Q: The target is an asparagine synthetase domain-containing protein from Acanthopleuribacteraceae, possibly just one domain of it.

Target sequence: MNPIFDRDEMNLVHAPRDWSVEKMLNHDGIFYLKDIVVPLDLDAAKLKRKVREMRAADRNPWIEMGVRKIWNHWVVRMTVFAPYYRKHLVSKVRRLEPEWDGNALLTQKGLFHLADVCKLIPFSAHQLRYQAKRRAHSRREIGVFKDAEVKGYLVDMEIFAKWILVVWRETEGMR

Starting minibinder: MKMTEAEADKELSEALKRWSRLRKLLAEGDESVKAEIKKLEKIVFEKSDVYHAAAMRERNASS

Predicted starting complex, target first:
Amino acid sequence: MNPIFDRDEMNLVHAPRDWSVEKMLNHDGIFYLKDIVVPLDLDAAKLKRKVREMRAADRNPWIEMGVRKIWNHWVVRMTVFAPYYRKHLVSKVRRLEPEWDGNALLTQKGLFHLADVCKLIPFSAHQLRYQAKRRAHSRREIGVFKDAEVKGYLVDMEIFAKWILVVWRETEGMR
Amino acid sequence: MKMTEAEADKELSEALKRWSRLRKLLAEGDESVKAEIKKLEKIVFEKSDVYHAAAMRERNASS
Repeated sequence: MNPIFDRDEMNLVHAPRDWSVEKMLNHDGIFYLKDIVVPLDLDAAKLKRKVREMRAADRNPWIEMGVRKIWNHWVVRMTVFAPYYRKHLVSKVRRLEPEWDGNALLTQKGLFHLADVCKLIPFSAHQLRYQAKRRAHSRREIGVFKDAEVKGYLVDMEIFAKWILVVWRETEGMR
Repeated sequence: MKMTEAEADKELSEALKRWSRLRKLLAEGDESVKAEIKKLEKIVFEKSDVYHAAAMRERNASS
């Protein structure tokens, strides 16, 4: 069967609560910004500020990011917005999975909030921030760092795991 | 005769405003507007394409 008929039906749909992020991003349609803010984890105020800055720089937010205001509403054309979202707006910090213990966490890749990491390993966030502040290149050296765009300290898990497993063994005195 | 960017912007705005009015009716429970909303979305896409082309022509002509 031809999925085009399903696409026409999807073009009329507001982003319902049961849509996955990927289904929403792949839908060719017009959305109200307010209906996609929660599912896509957007900062609406920051996004609206970006639109105003782009217009002030003589750029076109509808062409470049698929966003414009009509009356009191902000609307989004998803075919244009989705590539912009994936490049600039998608959260780069991963969440913990409920089933993870410390060992499972340390096998992961990517960025995590330091506060979340410390829920699963026997080191305090204060202790690890102290270690990061003492180093010139803390991300490269121990994987704990402060990012310019994200609040709080982050953990680059691949680097952190290599360092902390050595520290953890030495602290335990065996194994 | 090809539309200017300003003319195409006005037509896109008007299509989006009409679309928004019908989406409000749908949100209030009027299911009868679904077919017209489908037609309007196609019109919005067409107007957006015309607008993009006009914007590109005027950028190139002014550089």

A: All structures and effects described here are computed predictions, and none has been confirmed by experiment.

Q: What does Arg23→Ala do in the binder's first helix?

A: Arg23 rests against the target's Tyr32. With alanine there, computed binding goes down, and the starting design remains the template, the one that mutations are made on. The variant has no reliably predicted pose, but alanine is probably too short to cover the tyrosine ring.

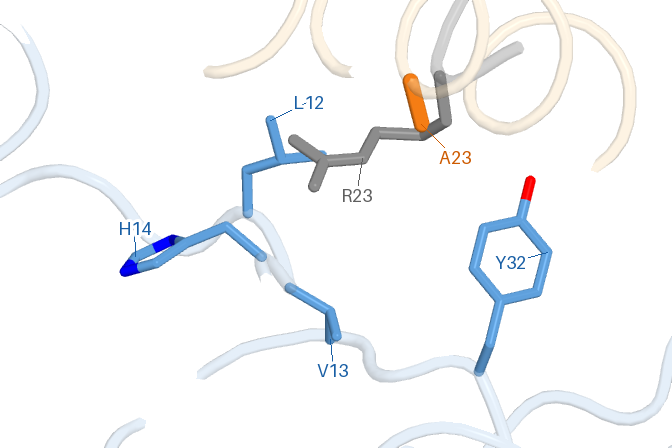
Arg23→Ala near the target's Leu12, Val13, His14 and Tyr32, with the old side chain gray, the new one orange and target residues blue. Only one of the repeated predictions is pictured each time, with dashes for its possible hydrogen bonds; the text counts only contacts that most of the models share.

Q: What about Trp19→Phe, a turn earlier?

A: Trp19 lies across the target's Ile30, Phe31 and Tyr32. Computed binding goes down sharply, and the binder can no longer be placed with confidence. An aromatic ring alone seems insufficient for this patch of strand, which may need tryptophan's broader face.

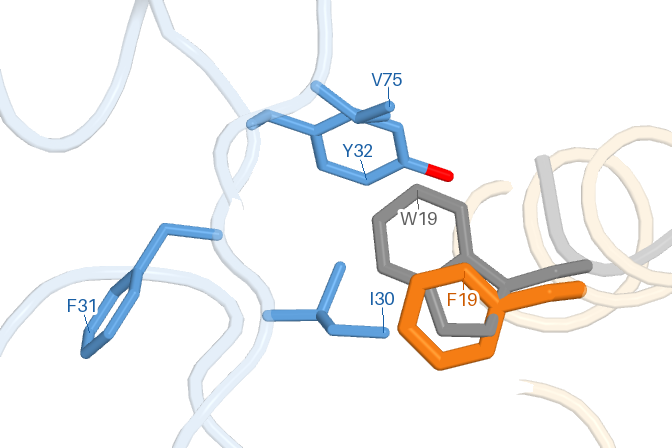
Trp19→Phe beside the target's Ile30, Phe31, Tyr32 and Val75.

Q: And Ser20→Ile, next door?

A: Ser20 hydrogen-bonds to the target's Tyr32. Computed binding goes up by a large margin, making this variant the template. Ile20 nestles against the target's Ile70, Trp71, His73 and Val75, a largely nonpolar cluster that probably suits a hydrocarbon side chain better than a small hydroxyl. Elsewhere on the binder, Ser13 gains a hydrogen bond to target Arg68, Lys17 reaches target Ile70, and Leu16 leaves Arg68.

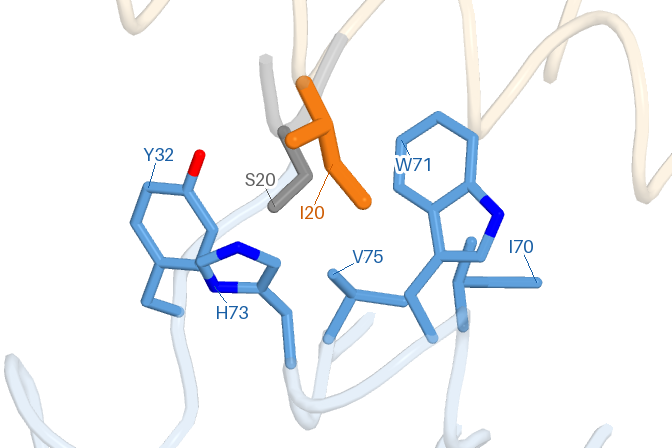
Ser20→Ile among the target's Tyr32, Ile70, Trp71, His73 and Val75.

Q: With Ile20 in place, how does Trp19→Asn fare?

A: In the template, the tryptophan still covers the target's Ile30, Phe31 and Tyr32. Without it, computed binding goes down steeply. Asn19 makes no lasting contact, probably being too short and polar for the patch. A new hydrogen bond from binder Arg23 to the backbone of target Ile30 does not compensate.

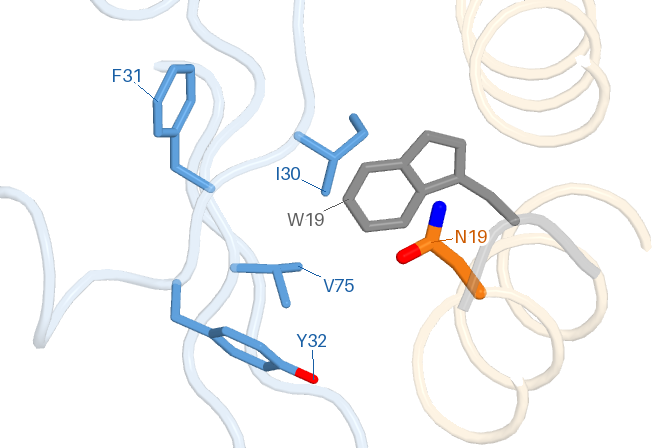
Trp19→Asn with the target's Ile30, Phe31, Tyr32 and Val75.

Q: What happens with Trp19→Val, which replaces the same ring?

A: Computed binding again goes far down. Valine finds no stable contact, and although binder Arg23 bonds to the backbone of target Ile30, binder Lys17 loses target Ile70. Taken together, the replacements suggest that position 19 depends on tryptophan's size and shape, beyond simple hydrophobicity.

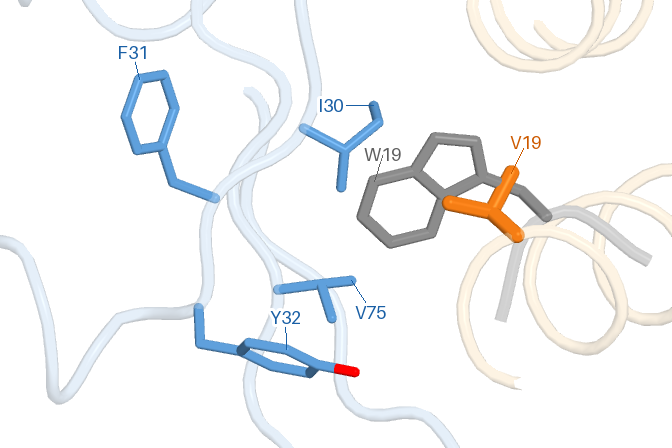
Trp19→Val with the target's Ile30, Phe31, Tyr32 and Val75.

Q: How about Asp9→Gln, early in the first helix?

A: Asp9 forms a salt bridge with the target's Arg68. On this mutation computed binding goes down a long way, and the pose becomes uncertain. Glutamine can hydrogen-bond but is neutral, so the lost charge pairing is the likely cause.

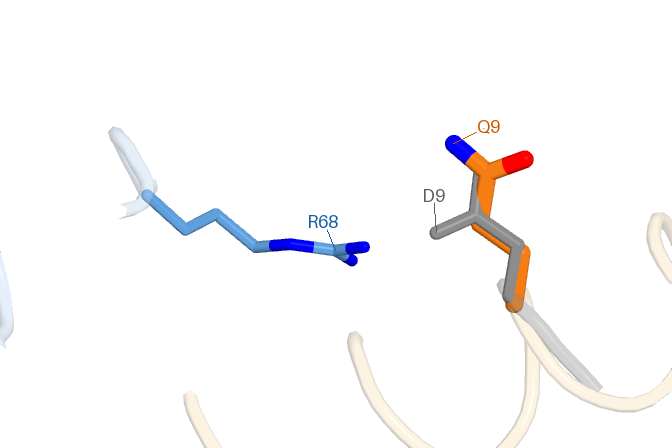
Asp9→Gln near the target's Arg68, with the variant laid onto the template's pose.

Q: In the second helix, what does Asp49→Phe do?

A: Asp49 makes a salt bridge with the target's Arg77. Computed binding goes down heavily, with no dependable pose to inspect. Presumably a bulky, uncharged ring cannot replace a carboxylate as this arginine's partner.

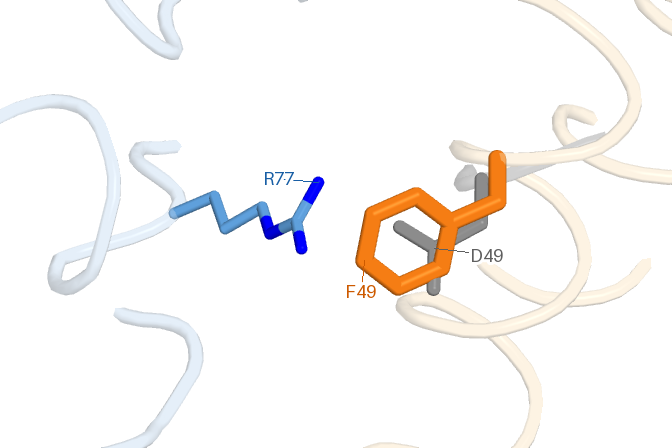
Asp49→Phe beside the target's Arg77.

Q: Back in the first helix, what comes of Lys17→Tyr?

A: Lys17 lies along the target's Ile70 and Trp71. With tyrosine, computed binding goes down greatly. The ring touches those same residues, so the contacts do not explain the loss.

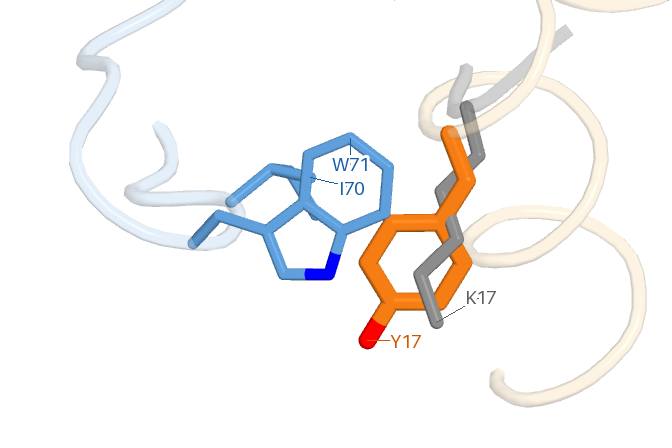
Lys17→Tyr next to the target's Ile70 and Trp71.

Q: And Lys17→Leu, facing the same target residues?

A: Computed binding goes down, though less than with tyrosine. Leucine also keeps both partners, but the binder's Ile20 and Arg21 lose target Trp71, and binder Leu16 replaces binder Leu12 against target Arg68. Lysine's flexibility or charge, which both replacements lack, may help this region settle.

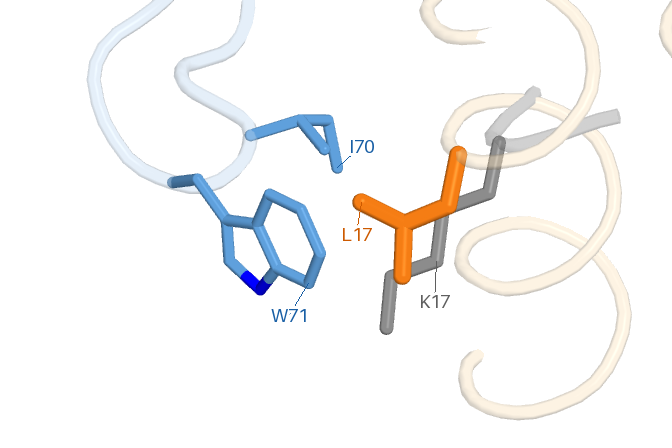
Lys17→Leu next to the target's Ile70 and Trp71.

Q: What is the effect of Leu16→Phe?

A: Leu16, in the first helix, sits among the target's Trp62, Ile70 and Val75. Computed binding goes down markedly. The pose shifts, with Phe16 meeting the target's Ile70, His73 and Val75. The binder's Leu12 trades target Trp62 and Arg68 for Ile70, and its Ser13 loses the hydrogen bond to Arg68. Although new contacts appear, including binder Glu5 with target Asn60, the ring seems to fit the original arrangement poorly.

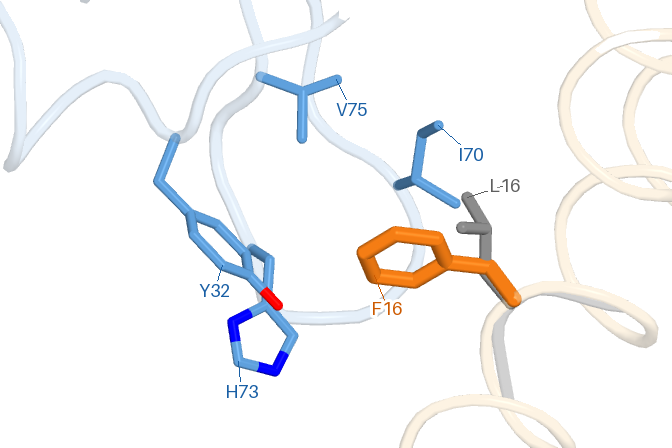
Leu16→Phe among the target's Tyr32, Ile70, His73 and Val75, with the template laid onto the new pose.

Q: What about Ala55→Pro, late in the second helix?

A: Ala55 only grazes the target's Asn60 and Ile63. Computed binding goes down severely, and no trustworthy pose emerges. Proline lacks the backbone amide hydrogen that a helix uses for hydrogen bonding, so it probably distorts the binder itself.

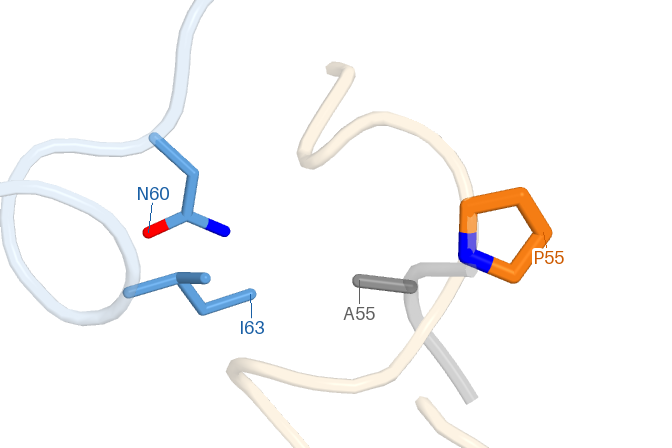
Ala55→Pro near the target's Asn60 and Ile63, with the variant laid onto the template's pose.

Q: How does His52→Phe turn out, a turn back along that helix?

A: His52 leans on the target's Ile63. Here computed binding goes down a great deal. Phe52 still touches Ile63, while binder Ser48 loses a hydrogen bond to target Arg77 and binder Leu16 regains target Arg68. The lost bond may contribute, but the contacts give no clear reason for so large an effect.

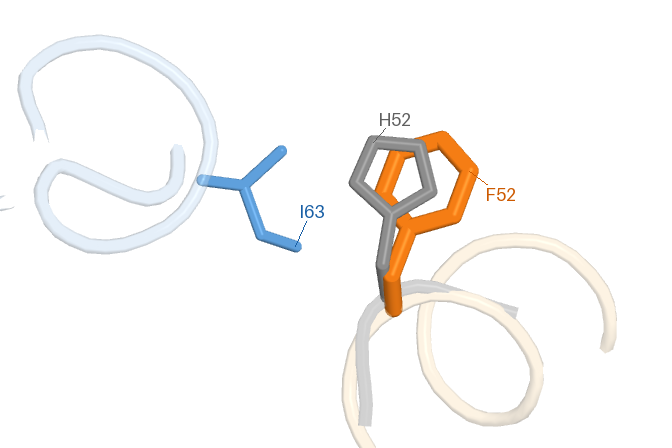
His52→Phe beside the target's Ile63.

Q: What does Leu16→Lys do?

A: It replaces the leucine lying against the target's Trp62, Ile70 and Val75. Computed binding goes down sharply, leaving the binder's placement unresolved. Burying a charge among nonpolar groups is probably costly, and with the phenylalanine result this points to a need for a medium-sized aliphatic side chain.

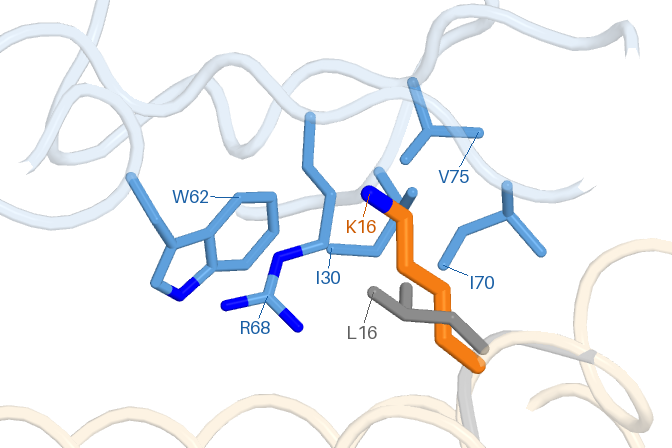
Leu16→Lys among the target's Ile30, Trp62, Arg68, Ile70 and Val75, with the variant laid onto the template's pose.

Q: And Glu41→Lys, in the second helix?

A: Glu41 touches the target's Ile30. When the charge is reversed, computed binding goes far down. Lys41 hydrogen-bonds to the backbone of target Asp28, but binder Trp19 loses target Phe31 and binder Arg23 loses target Tyr32. That disturbed aromatic packing may outweigh the new bond.

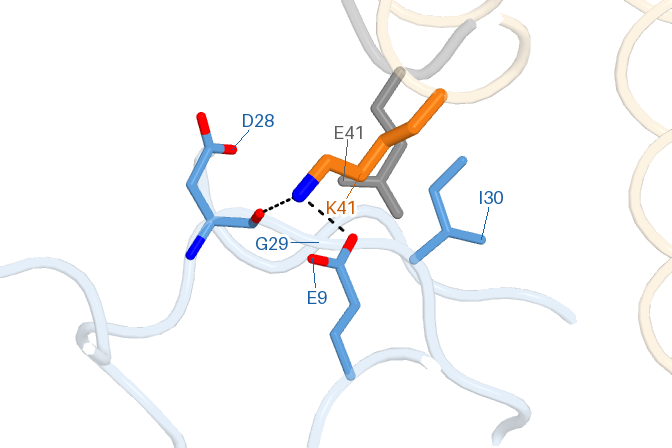
Glu41→Lys near the target's Glu9, Asp28, Gly29 and Ile30.

Q: How does Ile20→Leu compare with the template?

A: Ile20 contacts the target's Ile70, Trp71, His73 and Val75. With its isomer, computed binding goes down. Leu20 gives up Val75 for target Tyr32, and binder Lys34 picks up target Met10. Since both side chains are similarly hydrophobic, isoleucine's branching close to the backbone probably fits this cluster better.

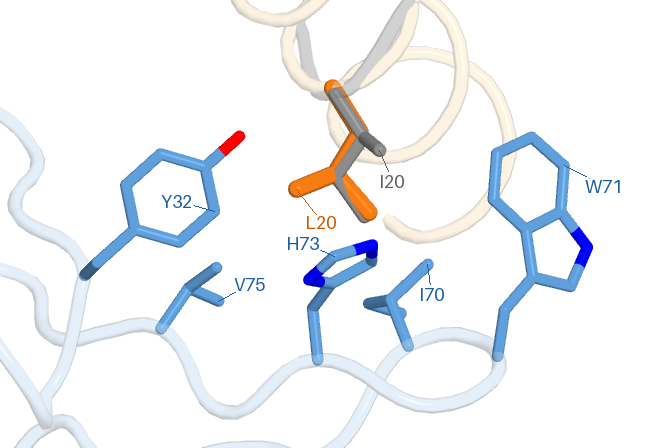
Ile20→Leu among the target's Tyr32, Ile70, Trp71, His73 and Val75, with the template laid onto the new pose.

Q: What about Phe45→Leu, in the second helix?

A: Phe45 lies over the target's Asp28, Gly29, Ile30 and Arg77. Computed binding goes up, and this variant becomes the template. Leu45 keeps the same partners. Binder Ser48 now nestles against Arg77, while binder Leu16 loses target Trp62 and binder Glu41 loses Ile30. The smaller side chain may let the helix sit more comfortably near Arg77.

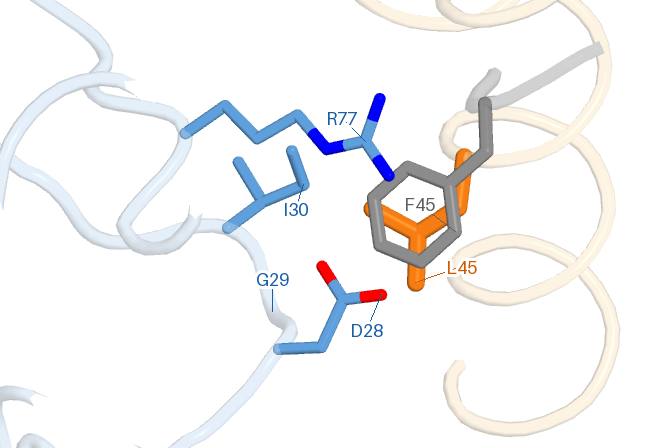
Phe45→Leu with the target's Asp28, Gly29, Ile30 and Arg77.

Q: On that template, what does Ala27→Tyr do?

A: Ala27, in the first helix, touches the target's Met10. Computed binding holds about level, so the template keeps alanine. Tyr27 merely brushes the target's Leu12, suggesting that the added ring finds little to grip on this loop.

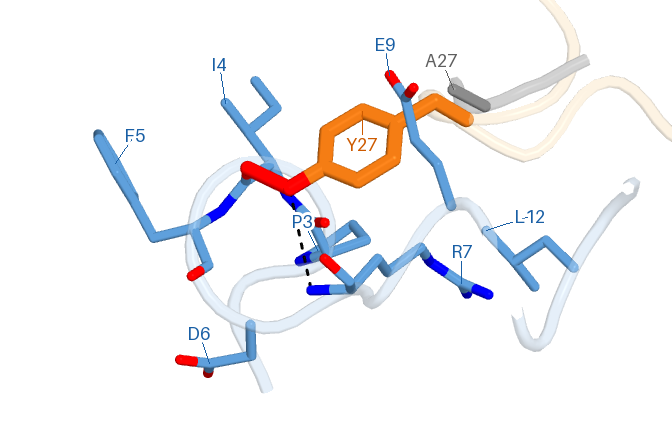
Ala27→Tyr near the target's Pro3 to Arg7, Glu9 and Leu12.

Q: Which design comes out best overall?

A: The one carrying Ser20→Ile and Phe45→Leu. Its computed binding is far above that of the start, and its interface is confidently predicted.

Final sequence: MKMTEAEADKELSEALKRWIRLRKLLAEGDESVKAEIKKLEKIVLEKSDVYHAAAMRERNASS

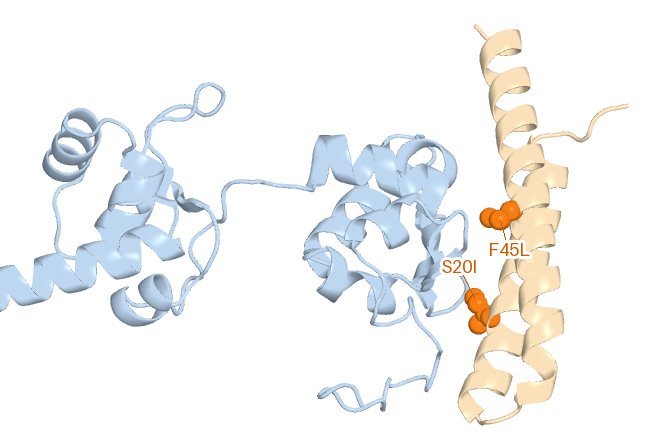
The whole final complex, with the target pale blue, the binder pale orange and the side chains from Ser20→Ile and Phe45→Leu as orange spheres.

Q: What does this target want from a binder?

A: The predictions favor a closely fitted nonpolar core on the binder's first helix. That means tryptophan at 19 over the target's Ile30, Phe31 and Tyr32, isoleucine at 20 against its Ile70, Trp71 and His73, and leucine at 16 against its Ile70 and Val75. On the second helix, they prefer leucine to phenylalanine at 45.

Around that core, they favor aspartates at binder positions 9 and 49 to pair with the target's Arg68 and Arg77, and keeping the binder's Lys17, Arg23, Glu41 and His52. The binder's Ser13, Ser48 and Tyr51 supply modelled hydrogen bonds, though no variant tests them.

The predictions disfavor smaller side chains at 19 or 23, a ring or a positive charge at 16, neutral replacements for those aspartates, charge reversal at 41 and proline at 55. Added hydrophobicity raises computed binding at 20, where it meets a matching surface, but lowers it at 17, 49 and 52.